The surface covered by the binder, a nanobody, was largely hydrophobic: part of a strand, the loop after it and the faces of two helices, with an acidic residue and a histidine among the greasy side chains. The target was a DUF6924 domain-containing protein from Actinomycetes. Both the structures and the binding outcomes reported here were computed from models of the two proteins together; nothing was measured.

Target sequence: MTVDDIVDSAPEPPPFFVFVADEATLSSPDHAVLVVDLLHQPGRTVRVRPRDLWSVENNLSLGNMGFDDFARAAVDGVFPGFG

Starting binder sequence: DVQLVESGGGLVQPGGSLRLSCAASGRISSINITGWFRQAPGKEREFVVAILLDSIFPDAVSLEGRFTISRDNAKNTVYLQINSLRPEDTAVYYCASALRFTLVRGRPELLDDYWGQGTLVTVSS

Residues were numbered sequentially along each chain as shown. On the target, the covered surface included strand residues F17, V18, F19 and V20, loop residues A21 and H31, and helix residues L26, P50, L53, W54 and E57. In the starting model, the nanobody's CDR3 did most of the work. Its L99 and F101 formed backbone-to-backbone hydrogen bonds with target A21 and F19 and also packed against those residues. Between them, R100 hydrogen-bonded to target S9 and lay against V20. T102 contacted target P15 and V18, L103 sat among F19, L53 and E57, and L111 rested on P11. CDR1 contributed I31, against target L26, while CDR2 contributed L53, against H31, and S55, against P50. This starting design was the first baseline. Each variant was built on the baseline of the moment and replaced it only if it was predicted to bind better.

The first variant carried I31S in CDR1 and S55R in CDR2. It was a poorer predicted binder than the baseline, which stayed in place. I31 had packed against target L26, whereas S31 made only light contact with A21, D22 and L26. R55 still lay against target P50, and the unchanged R100 gained a side-chain hydrogen bond to the backbone of I6. The likely cost was the smaller, polar side chain at position 31, though the arginine was not tested separately.

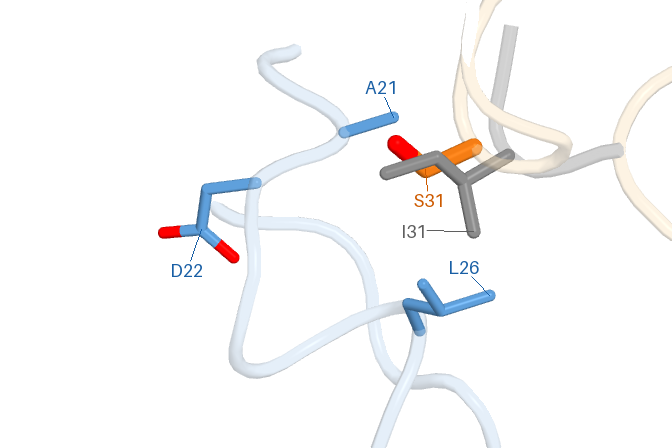
Close-up of the binder mutation I31S, with the old side chain in gray, the new one in orange and target residues A21, D22 and L26 in blue. Dashes in these pictures mark polar contacts in a single prediction; the discussion ignores those that don't recur across predictions.

The next variant combined two CDR3 mutations, F101I and L103I. It scored below the baseline in the predictions, so the baseline was kept. F101 had packed on target F19, and L103 had reached F19, L53 and E57. The model did not place either isoleucine reliably, so the new contacts could not be compared with the old. Loss of the aromatic ring at position 101 may have contributed, but the pair left the two effects unresolved.

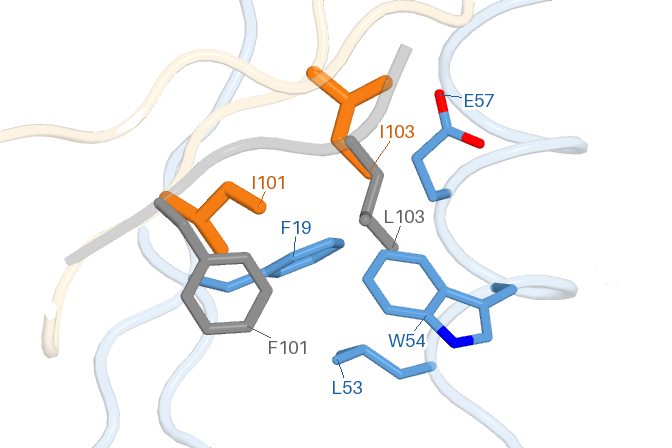
Close-up of the binder mutations L103I and F101I, with target residues F19, L53, W54 and E57.

L52F in CDR2 was then paired with R105G in CDR3. The predictions put this variant level with the baseline, which was retained. L52 had only brushed target V33; the larger F52 packed against A21, V33, P50 and L53. G105 kept the same slight contact with target E57 that R105 had made, and L111 gained packing on V18. The extra hydrophobic contact thus brought no visible predicted gain, and the contacts did not show why.

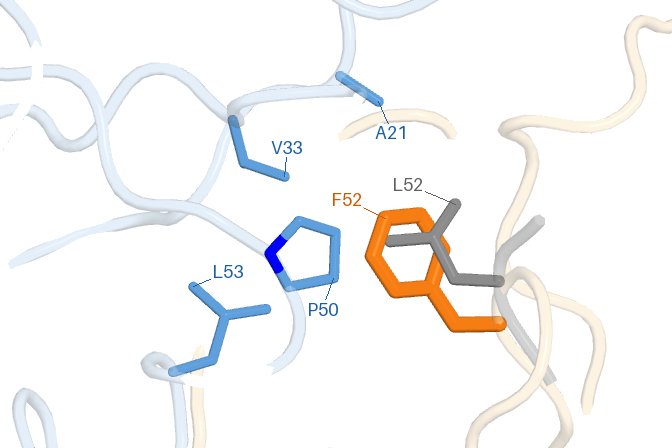
Close-up of the binder mutation L52F, with target residues A21, V33, P50 and L53.

Another variant joined S55N in CDR2 to R105M in CDR3. Its predicted binding was about equal to the baseline's, and nothing was carried forward. S55 had packed on target P50; N55 did the same and added a side-chain hydrogen bond to the P50 backbone. M105 touched target E57 as lightly as the arginine had. A modest polar side chain appeared to suit position 55, and removing the positive charge at 105 had no evident cost in this pairing.

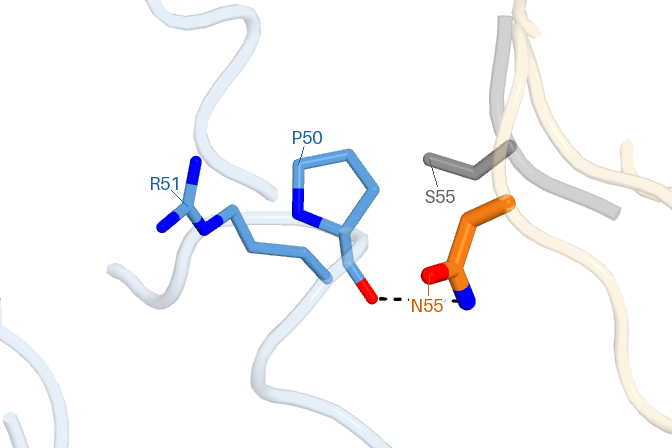
Close-up of the binder mutation S55N, with target residues P50 and R51.

F101I was tried again, this time with D59G in CDR2. This variant was a poorer predicted binder, and the baseline did not change. D59 had made no steady contact with the target, while F101 had packed on F19 and paired with its backbone. Neither new residue was placed dependably in the model. Since D59 had been idle at the interface, the replacement of the aromatic side chain at 101 was the more likely source of the loss, although the variant did not prove it.

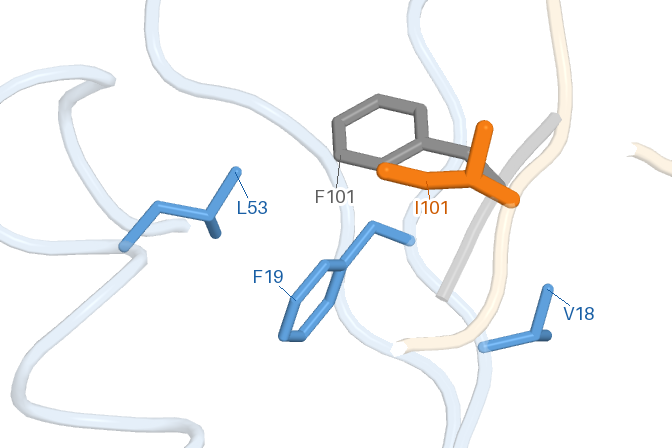
Close-up of the binder mutation F101I, with target residues V18, F19 and L53.

Neighboring CDR3 residues were changed together in R100K and F101R. The result fell far below the baseline in predicted binding, and the baseline stood. R100 had hydrogen-bonded to target S9 and packed on V20, and F101 had packed on F19, but neither replacement had a trustworthy position in the model. K100 preserved the positive charge, whereas R101 put a charge where an aromatic ring had met a hydrophobic surface. That second change was the more plausible cause, by inference only.

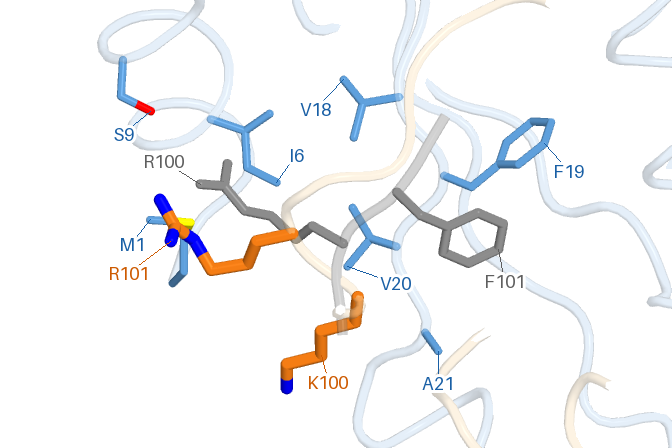
Close-up of the binder mutations R100K and F101R, with target residues M1, I6, S9, V18, F19, V20 and A21.

Two leucines entered the later part of CDR3 through R105L and G106L. The variant scored below the baseline in the predictions and was not adopted. L105 kept the faint contact with target E57, while L106 packed on W54, which G106 had only grazed. The contacts therefore did not explain the decline. One possibility was that a bulky side chain fitted poorly in place of glycine, since the loss of charge at 105 had been tolerated alongside S55N.

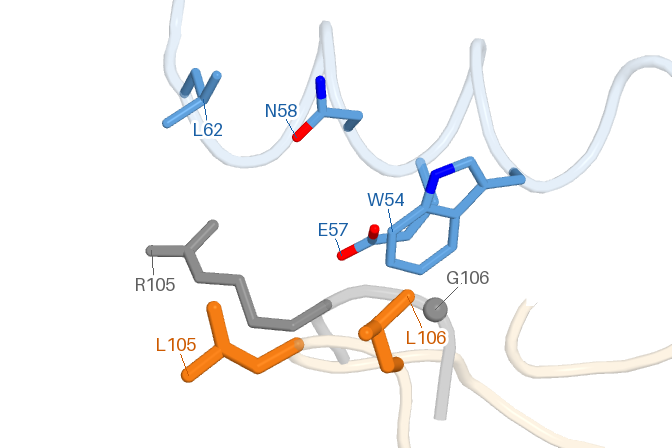
Close-up of the binder mutations G106L and R105L, with target residues W54, E57, N58 and L62.

D59Y in CDR2 was tested with T102I in CDR3. The pair was predicted to bind about as well as the baseline, which remained in use. Y59, like D59, made no steady target contact. I102 packed on target P15 and V18, just as T102 had. The unchanged contacts were consistent with the unchanged outcome: a hydrophobic side chain could occupy position 102 on this patch.

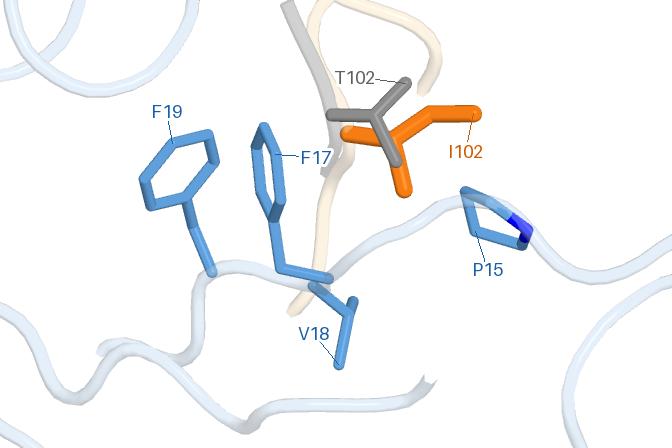
Close-up of the binder mutation T102I, with target residues P15, F17, V18 and F19.

F101W was introduced with V104Y, both in CDR3. No clear predicted difference from the baseline emerged, so the baseline was kept. W101 retained the backbone pairing with target F19 and the packing on it, then extended to V33 and L53 and hydrogen-bonded to E57. V104 had lightly touched E57; Y104 made no steady contact. Tryptophan's aromatic character probably allowed it to stand in for phenylalanine, but its added contacts did not translate into a predicted improvement.

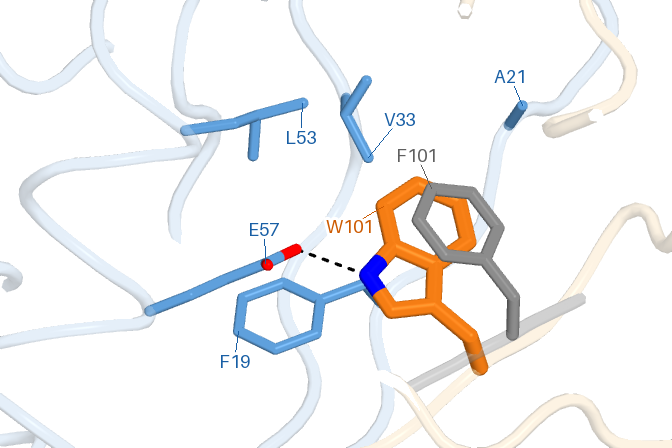
Close-up of the binder mutation F101W, with target residues F19, A21, V33, L53 and E57.

L53N in CDR2 came with T102L in CDR3. This variant was a poorer predicted binder than the baseline and was set aside. N53 still packed on target H31, and L102 still packed on P15 and V18. Elsewhere, S55 gained a side-chain hydrogen bond to the R51 backbone, while L111 lost its contact with P11. With both mutated positions holding their contacts, the models gave no clear reason for the decline.

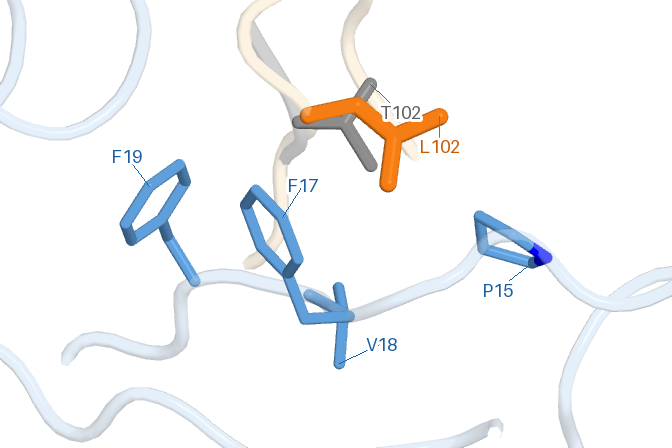
Close-up of the binder mutation T102L, with target residues P15, F17, V18 and F19.

In CDR3, methionine replaced two residues at once, through R100M and L103M. The variant scored above the baseline in the predictions and became the new baseline. R100 had hydrogen-bonded to target S9 and packed on V20; M100 gave up that bond and packed on I6, V18 and V20. M103 kept contact with F19 and E57 but exchanged L53 for W54. The backbone of G106 gained a hydrogen bond to E57, and L111 lost its packing on P11. An uncharged, hydrophobic side chain probably suited the greasy patch facing position 100, although the two methionines were not separated.

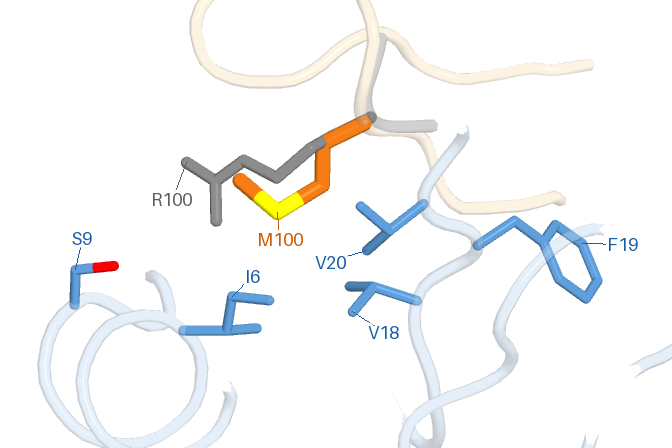
Close-up of the binder mutation R100M, with target residues I6, S9, V18, F19 and V20.

On this new baseline, L52Q in CDR2 was combined with F101L in CDR3. Predicted binding dropped by a large margin, and the methionine-bearing baseline was kept. L52 had lightly touched target V33 and L53, and F101 had packed on F19 and paired with its backbone. Neither replacement was positioned with confidence. L101 was still hydrophobic but no longer aromatic, which may have mattered; the polar Q52 beside hydrophobic residues could also have contributed.

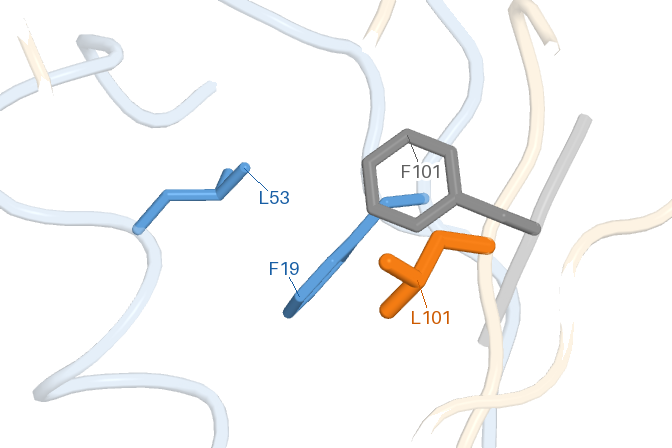
Close-up of the binder mutation F101L, with target residues F19 and L53.

S55T in CDR2 and V104R in CDR3 were introduced together. They gave a better predicted binder, and both were carried into the baseline. In the preceding model S55 had only skimmed target P50 and R51, whereas T55 packed on P50. R104 touched P15 and E57 lightly, where V104 had touched E57 alone. Threonine's slightly larger side chain probably filled the space by P50 better, but a contribution from the new positive charge near E57 could not be excluded.

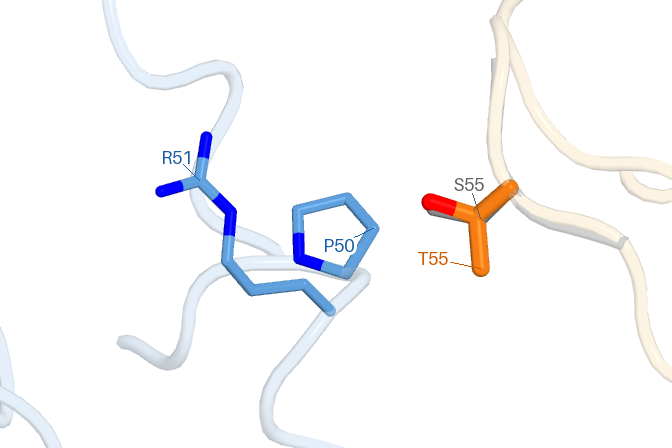
Close-up of the binder mutation S55T, with target residues P50 and R51.

The following variant paired F101M with R105S in CDR3. It was predicted to bind less well than the baseline, which was left as it was. M101 preserved both the backbone pairing with target F19 and the packing on it. At E57, however, the backbone hydrogen bonds from positions 105 and 106 both disappeared. M103 shifted its packing from F19 to F17, P58 came to pack on W54, and the R104 side chain bonded to the P13 backbone. The lost bonds to E57 offered the simplest explanation, with the missing aromatic ring a second candidate.

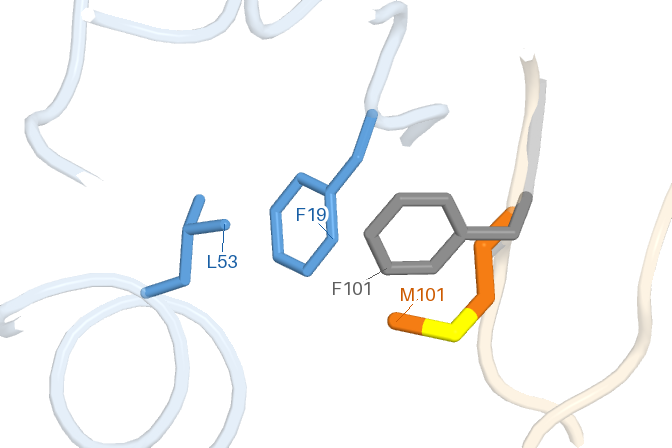
Close-up of the binder mutation F101M, with target residues F19 and L53.

L53Q in CDR2 was joined by R107T in CDR3. This variant outscored the baseline in the predictions and took its place. L53 had packed on target H31; Q53 kept that packing and added a hydrogen bond to the same histidine. Position 107 made no steady target contact before or after. Nearby, T55 gained packing on R51 and a side-chain hydrogen bond to its backbone, and I31 gained packing on A21. Glutamine's ability to pair with a polar partner while still covering it was a reasonable explanation, though R107T was not tested apart.

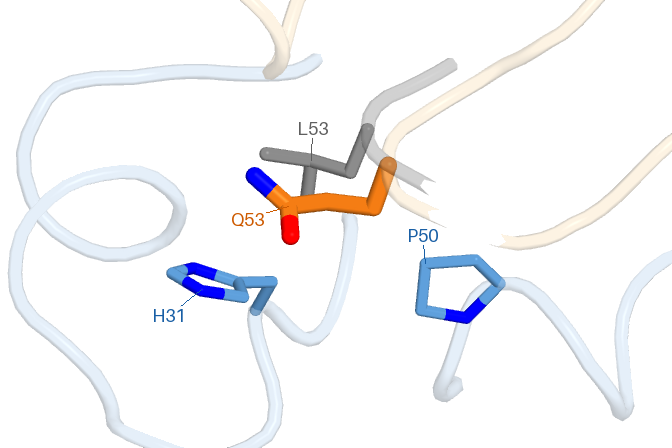
Close-up of the binder mutation L53Q, with target residues H31 and P50.

T102I returned on the updated baseline, now with R105H, both in CDR3. The combination was a poorer predicted binder, and the baseline held. T102 had packed on target P15 and used its side chain to hydrogen-bond to the F17 backbone. I102 packed on P15 and V18 but could not form that bond. H105 kept only a slight contact with E57, without the backbone hydrogen bond made by R105. Losing two polar links probably outweighed the added hydrophobic contact.

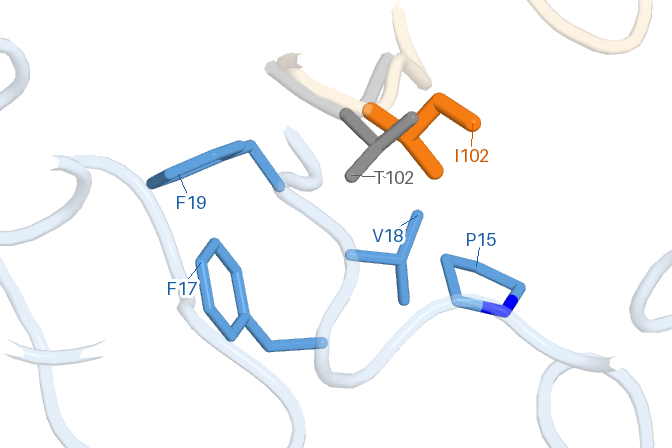
Close-up of the binder mutation T102I, with target residues P15, F17, V18 and F19.

The best design overall was therefore the baseline carrying L53Q, S55T, R100M, L103M, V104R and R107T. It was predicted to be a far better binder than the starting design, and its modelled interface was confident.

Final binder sequence: DVQLVESGGGLVQPGGSLRLSCAASGRISSINITGWFRQAPGKEREFVVAILQDTIFPDAVSLEGRFTISRDNAKNTVYLQINSLRPEDTAVYYCASALMFTMRRGTPELLDDYWGQGTLVTVSS

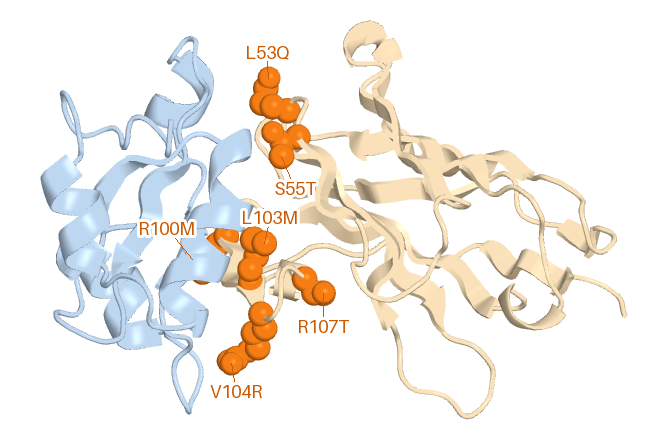
The whole final complex, with the target in pale blue, the binder in pale orange and the side chains that differ from the starting design as orange spheres.

Taken together, the predictions favored a binder whose CDR3 ran along the target's F17 to A21 segment. Position 101 called for an aromatic side chain against F19: tryptophan held level with phenylalanine, while every variant with isoleucine, leucine, methionine or arginine there scored lower, always with a second mutation present. Methionine was favored at 100, near target I6 and V20, and at 103, near F19, W54 and E57, but only as a pair. At 102, threonine was the safest choice. Isoleucine was neutral once and part of a poorer variant later, and leucine also appeared in a poorer one.

In CDR2, a small or medium polar side chain suited position 55 beside P50 and R51; threonine featured in a gain, asparagine was neutral, and arginine appeared in a loss. Glutamine was favored at 53, opposite H31, whereas asparagine had been part of a poorer pair. At 52, leucine or phenylalanine was acceptable, and glutamine was best avoided. In CDR1, a hydrophobic residue at 31 was preferable to serine near A21 and L26.

Target E57 was best met by backbone hydrogen bonds from 105 and 106. Glycine and methionine at 105 were neutral before those bonds appeared, but later variants with serine or histidine lost the bond from 105 and scored lower. Leucine at 106 was also a doubtful choice. The main things to avoid were a charge at 101, a polar residue at 31 or 52, and added packing that sacrificed hydrogen bonds. Because the mutations were tested in pairs, these remained preferences of the predictions, not proven single-residue effects.